# Tuning a minibinder against ribosomal protein bL9

The target is bL9, a protein of the large ribosomal subunit, here from Bacillota. The site is mostly helical and mixes hydrophobic side chains with charged ones, many of them acidic, with strand and loop residues at its edges.

Target sequence: MKVILLTDVKGMGKKGDLLEAKDGYARNYLLPRELAMEATPSNLRELDHQNAAKDKKEIKALEKAEALKNKMEKEVLEMKVKAGEAGRIFGSVTAMDISTGLKRLGYNVDKKRIVLEHPLKTLGEHEVKLKLHPQVQAKIRLLLVGEE

Starting minibinder, 66 residues long: SQEEKEAEMEKVVKYIGERDDYEIFKKIFYEMFGSGSEATERLFYVFQIKFRRYKYRAKIRKILNQ

The predicted pose of the binder on its target:
């Protein structure tokens, strides 16, 4: 049976290689585990279509991350927080709090993408790094203002 | 211009991707655009996706034409 590898398979080949495999090995191991697909014309056309859609989605994700970076870096982003004496924040502002505050401003950024070595403890302007995409990092200016 | 470089690189990545020559693709890319900037690395990421696409499309086409 002719198969195309869907992933690198040690001792067999690399992703995208056309290989002859024994029918039992293909049917009982390669195909069920999605390590390969049968190299029929129908399957190959579908694979090309799926690869094109996946690549377009990856490029779109990068473009969206770049656009988001540019939009967020253009201005100082304001968040209201409860503060005590001398501009100190009650408790602290964590990555989760920043994620929630950004969402209220219309920016959907997961807390895992927020790089914060220490929770923020004071009012005023802070620089916060966001990992919007593996290839896109934003340095936003976050203004923490006292809630009255 | 940057647009002319990107258009030229598109043609290059098609020919070199179909031949699965990643090291030559990488060499030509960085000779054309330089290195050391975040913007250049994002552009490289996009052209890596295109290289991979031309590589696999060429493999698929050879199989379909057998």
């Amino acid at each position: 049976m002719k198969v195309i590898l869907l992933t690198d398979v040690k001792g067999m080949g690399k992703k995208g290689d056309l290989l002859e495999a024994k029918d039992g090995y293909a049917r009982n191991y390669l195909l069920p585990r999605e390590l390969a697909m049968e190299a029929t014309p129908s399957n190959l056309r579908e694979l090309d279509h799926q690869n094109a859609a996946k690549d377009k989605k990856e490029i779109k994700a990068l473009e969206k991350a770049e656009a988001l970076k540019n939009k967020m870096e253009k201005e100082v982003l304001e968040m209201k927080v409860k503060a005590g004496e001398a501009g100190r924040i009650f408790g602290s502002v964590t990555a989760m709090d920043i994620s929630t505050g950004l969402k209220r401003l219309g920016y959907n950024v997961d807390k895992k993408r927020i790089v914060l070595e220490h929770p923020l403890k004071t009012l005023g302007e802070h620089e916060v790094k966001l990992k919007l995409h593996p290839q896109v990092q934003a340095k936003i200016r976050l203004l923490l203002v006292g809630e009255e | 211009s940057q647009e002319e470089k990107e258009a030229e690189m598109e043609k290059v990545v098609k020919y070199i991707g179909e031949r699965d020559d990643y090291e030559i693709f990488k060499k030509i890319f960085y000779e054309m655009f330089g290195s050391g900037s975040e913007a250049t690395e994002r552009l490289f990421y996009v052209f890596q996706i295109k290289f991979r696409r031309y590589k696999y499309r060429a493999k698929i086409r050879k199989i379909l034409n057998q």

The structures and binding outcomes described here are all computed, not measured.

The starting binder meets the target with its third helix. Binder Arg42, Arg52, Arg57 and Lys59 form salt bridges, Ile49 rests against target Asp55 and Ile59, and binder Ile60, Ile63 and Leu64 gather around target Leu44. Each candidate is made from the running best and compared with it. Residues belong to the binder unless marked as the target's.

## 1. What does Glu41Asp + Arg42Gln + Arg53Asp do?

Prediction: It is expected to hurt binding greatly. Arg42 originally pairs with target Glu66, and Arg53 touches target Ala52. The candidate cannot be placed reliably on the target. Removing two positive charges and adding a negative one plausibly suits this acidic surface poorly.

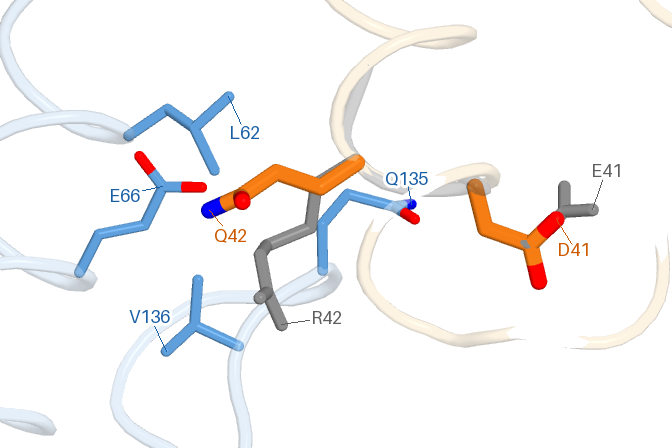
Arg42Gln and Glu41Asp are overlaid on the earlier pose near target Leu62, Glu66 and Gln135, with old side chains gray, new ones orange and target residues blue. Only one of the repeated predictions is pictured each time, with dashes for its possible hydrogen bonds; some don't hold up in repeat predictions, and the text doesn't count them.

## 2. How does Val46Gly + Leu64Tyr fare?

Prediction: This pair is expected to hurt badly. Val46 only grazes the target, while Leu64 sits against target Pro41 and Leu44. No dependable pose emerges afterward. Glycine may weaken the helix, or tyrosine may fit poorly where leucine sits.

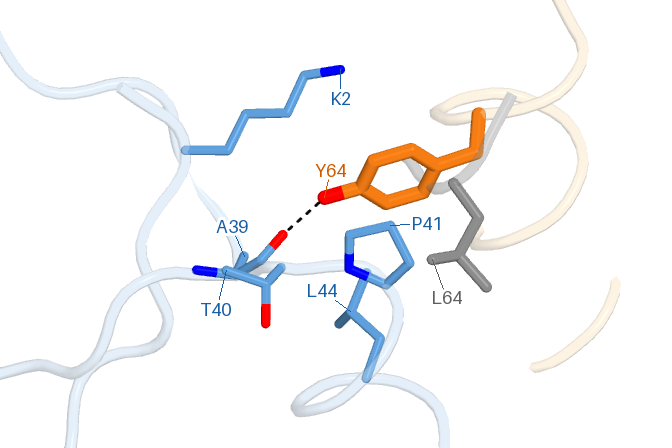
Leu64Tyr is shown beside target Pro41 and Leu44.

## 3. What about Arg52Val + Ile60Lys?

Prediction: These mutations are expected to hurt. Valine cannot reproduce the salt bridges from Arg52 to target Asp55 and Glu58, and lysine puts a charge where Ile60 meets target Leu44. Either could matter, but the new pose is too uncertain to tell.

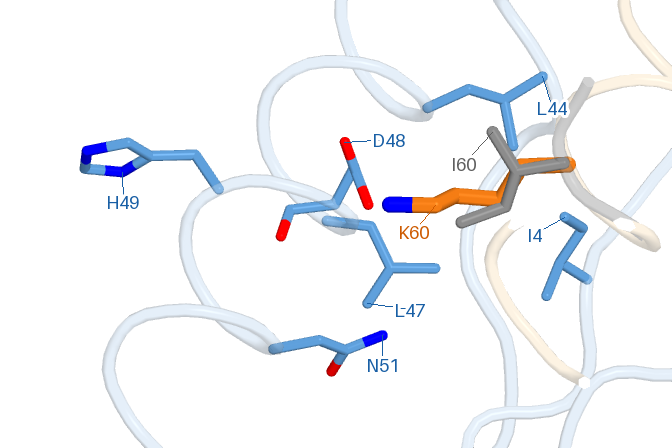
Ile60Lys is overlaid on the earlier pose near target Leu44, Leu47 and Asp48.

## 4. What happens with Arg53His?

Prediction: The mutation is expected to help, and it joins the running best. Like arginine, histidine rests on target Ala52. Elsewhere, Val46 gains contact with target Ile59, while Arg42 leaves target Leu62 and Arg57 loses its salt bridge to target Asp48. A shorter side chain may let the helix settle differently, though these contacts do not clearly explain the gain.

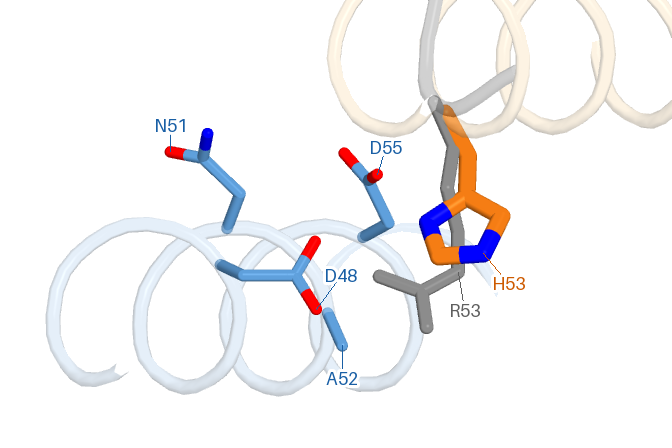
Arg53His is shown with target Asp48, Asn51, Ala52 and Asp55.

## 5. What does Glu41Pro + Arg57Gln + Leu64Ala change?

Prediction: The combination is expected to hurt severely. Positions 41 and 57 only brush the target before and after. Ala64, however, loses leucine's contact with target Pro41 and scarcely reaches target Leu44, while Arg42 ends up near the like charge of target Lys69. Lost hydrophobic packing and a proline within the helix are both plausible causes.

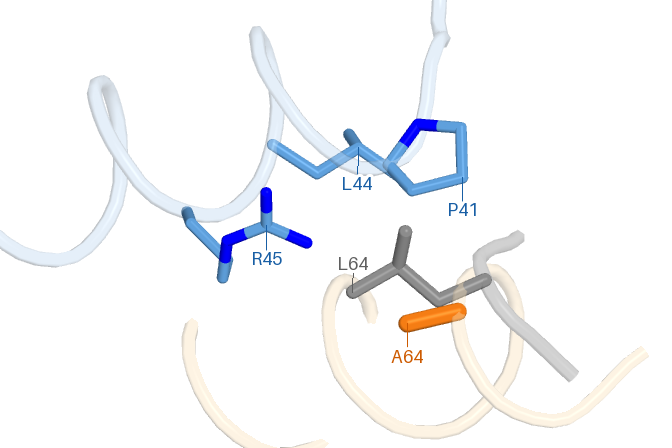
Leu64Ala is shown beside target Pro41, Leu44 and Arg45.

## 6. How does Gln2Asn + Asp20Gly + Lys27Gln fare?

Prediction: It is expected to hurt. These positions lie in the first helix, a loop and the second helix, and none keeps a lasting contact with the target in either design. The interface offers no explanation, so the effect may run through the binder's own fold.

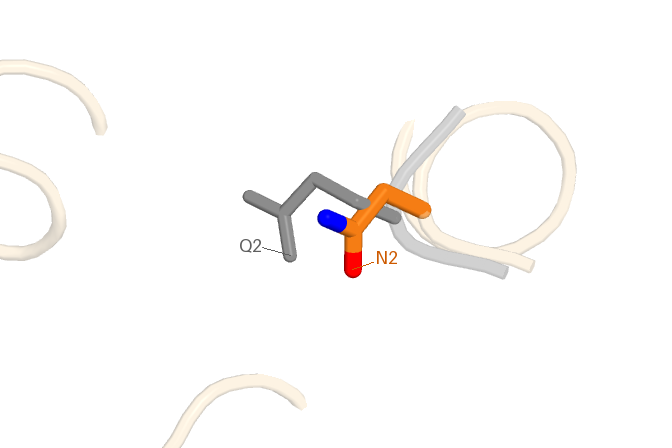
Gln2Asn is shown with no target residue close enough to draw.

## 7. What comes of Tyr45Arg + Tyr56Asn?

Prediction: Together they are expected to help, and both are carried forward. Arg45 keeps tyrosine's contacts with target Leu62 and Gln135 but drops target His133. Asn56 gives up target Lys15 and only skims target Asn51.

Nearby, Lys59 trades contacts with target Gly16 and Asp17 for packing against target Leu18 and a hydrogen bond to its backbone. Ile49 also reaches target Glu58. Shedding one or both aromatic rings may allow a better seating of the helix.

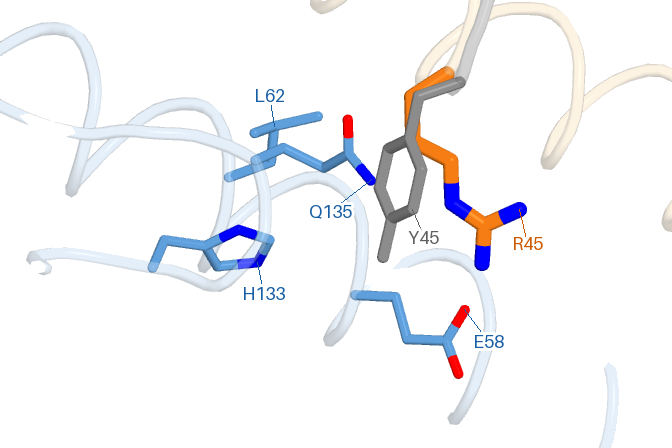
Tyr45Arg is shown among target Glu58, Leu62, His133 and Gln135.

## 8. What about Glu3Lys + Lys26Glu?

Prediction: Binding is expected to stay about the same, and the running best is kept. These charge reversals sit in the first and second helices, where neither the old nor the new side chains engage the target consistently.

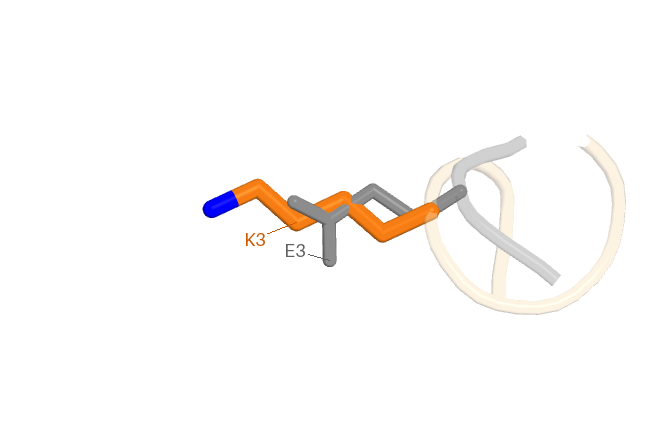
Glu3Lys is shown with no target residue in drawing range.

## 9. What does Thr40Ser + Arg45Tyr + Arg52Lys do?

Prediction: This candidate is expected to hurt binding greatly. Position 40 stays off the interface, and Tyr45 regains target His133 at the expense of target Leu62. Lys52 retains the positive charge yet loses the salt bridges to target Asp55 and Glu58, suggesting that arginine's reach and broad charged tip matter. Lys59 also lets go of target Leu18, so the damage cannot be pinned on one change.

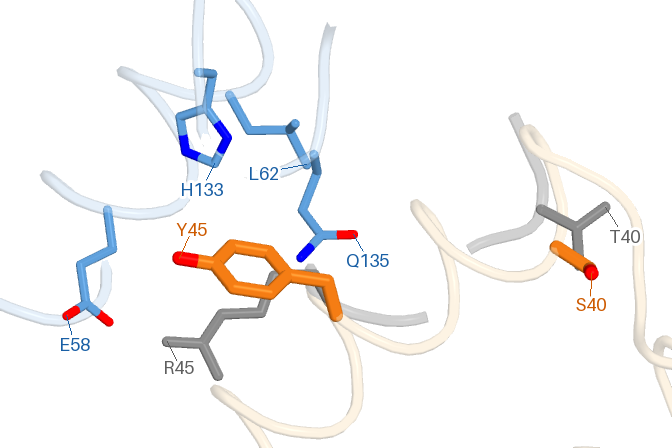
Arg45Tyr and Thr40Ser are shown with target Leu62, His133 and Gln135.

## 10. What happens with Glu38Lys + Ile60Val?

Prediction: The pair is expected to hurt sharply. Position 38 goes from no stable contact to a glancing one with target Gln137. Val60 still meets target Leu44 and Asp48 but misses target Leu47, and His53 comes off target Ala52. Valine may underfill this patch, although the charge reversal could also contribute.

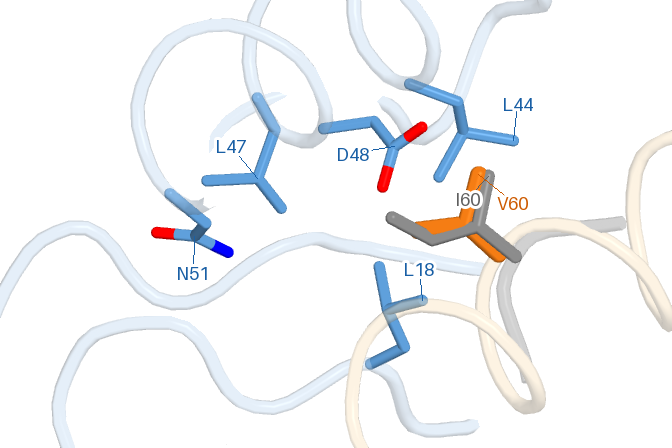
Ile60Val is shown beside target Leu44, Leu47 and Asp48.

## 11. How does Ile16Gln fare?

Prediction: It is expected to hurt. Neither residue at this first-helix position holds a contact with the target. Replacing a hydrophobic side chain with a polar one may loosen the binder's internal packing.

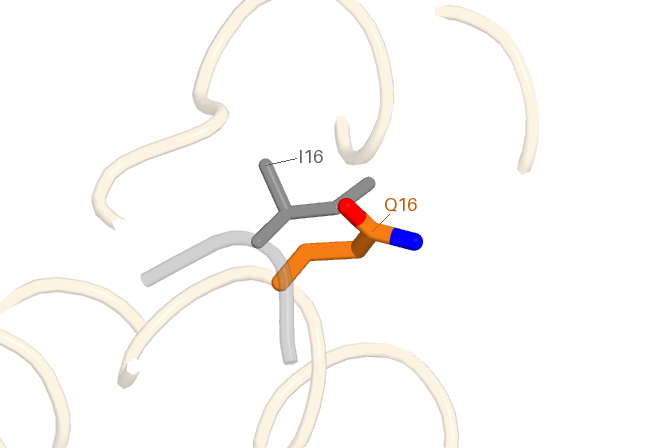
Ile16Gln is shown with no target residue near enough to include.

## 12. What does Ile60Tyr change?

Prediction: This single mutation is expected to hurt severely. Tyrosine keeps target Leu44 but leaves target Leu47 and Asp48, reaching instead to target Ile4, Leu18 and the backbone of target Gly16. Although other contacts appear, His53 loses target Ala52 and Lys59 loses target Leu18. The larger ring seems to find room at its neighbors' expense.

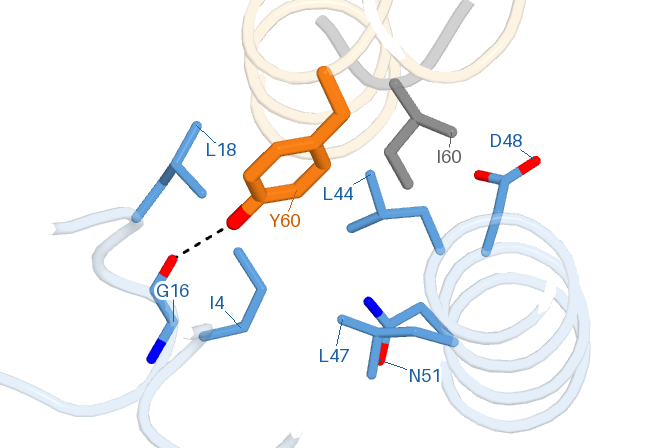
Ile60Tyr is shown among target Ile4, Gly16, Leu18 and Leu44.

## 13. What comes of Val46Ile + Ile49Met + Arg52Ile?

Prediction: The set is expected to hurt. Ile46 adds contact with target Glu63, Met49 loses target Asp55, and Ile52 abandons the salt bridges to target Asp55 and Glu58. New polar contacts from Lys50, His53 and Arg57 apparently fail to compensate. The loss of Arg52 is again a likely contributor.

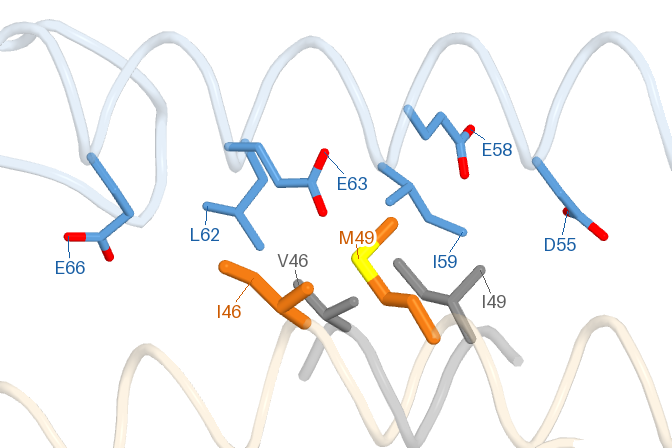
Ile49Met and Val46Ile are shown with target Asp55, Glu58, Ile59, Leu62 and Glu63.

## 14. What about Arg52His + Ile60Phe + Ile63Leu?

Prediction: These mutations are expected to hurt badly. They replace the bridging Arg52, the Ile60 that fits against target Leu44, Leu47 and Asp48, and the Ile63 that lies on target Lys2, Leu18 and Leu44. The resulting pose is unreliable, perhaps because charge pairing and hydrophobic fit are disturbed together.

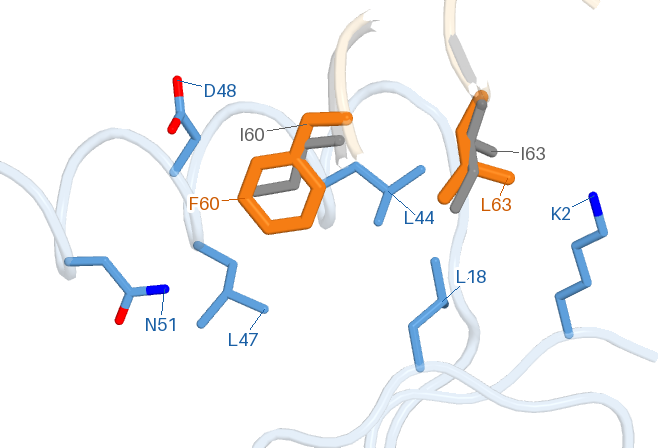
Ile60Phe and Ile63Leu are shown with target Lys2, Leu18, Leu44 and Leu47.

## 15. What does Ala39Glu + Thr40Ser + Arg45Asn do?

Prediction: The combination is expected to help and becomes the running best. Positions 39 and 40 stay off the interface, while Asn45 keeps target Gln135 and releases target Leu62. Glu38 gains a salt bridge to target Lys69 but also approaches the like charge of target Glu73, and Arg42 loses its bridge to target Glu66. These mixed changes give no clear reason for the gain.

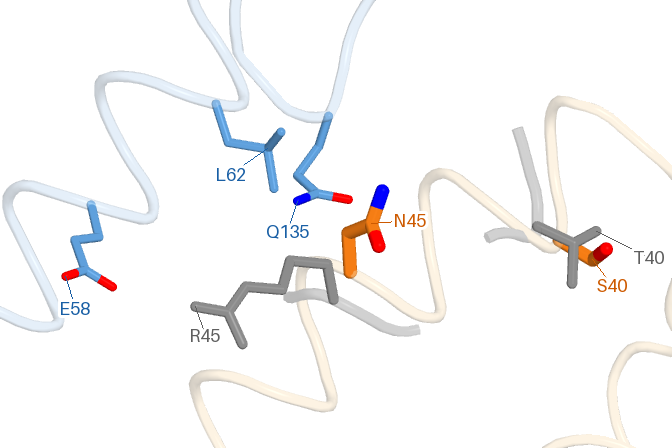
Arg45Asn and Thr40Ser are shown with target Glu58, Leu62 and Gln135.

## 16. How does Glu38Leu + Ile60Phe + Ile63Thr fare?

Prediction: It is expected to hurt greatly. Leucine cannot form Glu38's salt bridge to target Lys69, and the two isoleucines on target Leu44 give way to a bulky ring and a small polar side chain. Any of these could be costly, and no trustworthy pose is available to separate them.

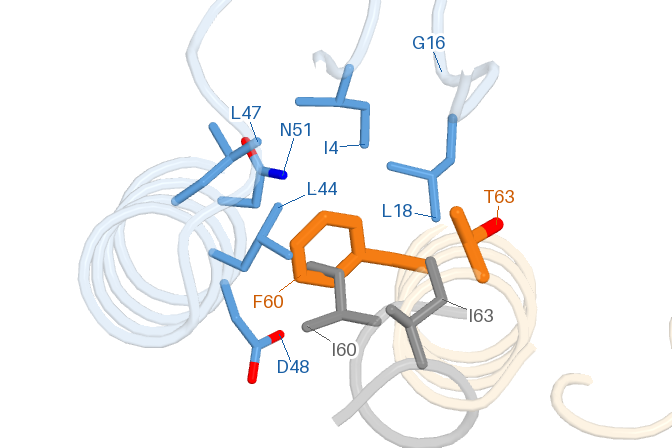
Ile60Phe and Ile63Thr are shown near target Leu18, Leu44, Leu47 and Asp48.

## The resulting design

Candidate 15 is the overall best, with predicted binding far better than the start. Relative to the starting sequence, it carries Ala39Glu + Thr40Ser + Tyr45Asn + Arg53His + Tyr56Asn.

Final sequence: SQEEKEAEMEKVVKYIGERDDYEIFKKIFYEMFGSGSEESERLFNVFQIKFRHYKNRAKIRKILNQ

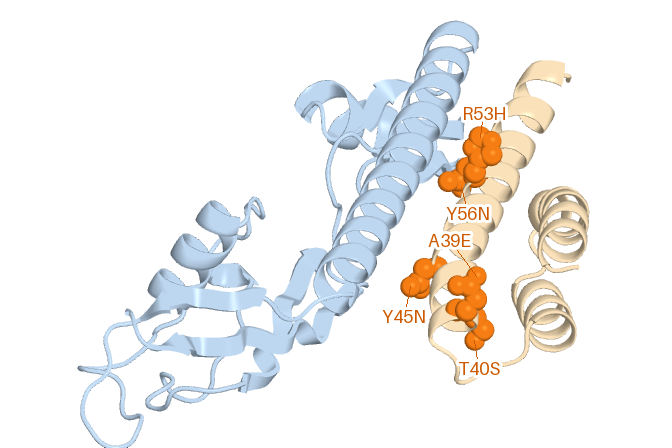
The final complex shows the target in pale blue and the binder in pale orange, with side chains that differ from the start as orange spheres.

## What this target wants from a binder

The predictions favor a helix that brings aliphatic side chains, Ile60, Ile63 and Leu64, to the patch around target Leu44. Position 60 has the clearest evidence: tyrosine alone is strongly disfavored, and every combination containing valine, lysine or phenylalanine there also loses ground.

Along the acidic middle of the site, they favor Arg52 bridging target Asp55 and Glu58, Ile49 against target Ile59, and histidine over arginine at position 53. Every candidate replacing Arg52 fares worse, even with lysine, though always alongside other mutations. In the final model, Arg61 also pairs with target Asp48, and Glu38 with target Lys69. Positions 45 and 56 both accept the small, polar asparagine.

The predictions argue against resizing the hydrophobic cluster or stripping Arg52 of its salt bridges. More tentatively, they discourage glycine or proline within the binding helix. Residues away from the interface, such as the hydrophobic Ile16, also deserve care, since changing them can weaken predicted binding.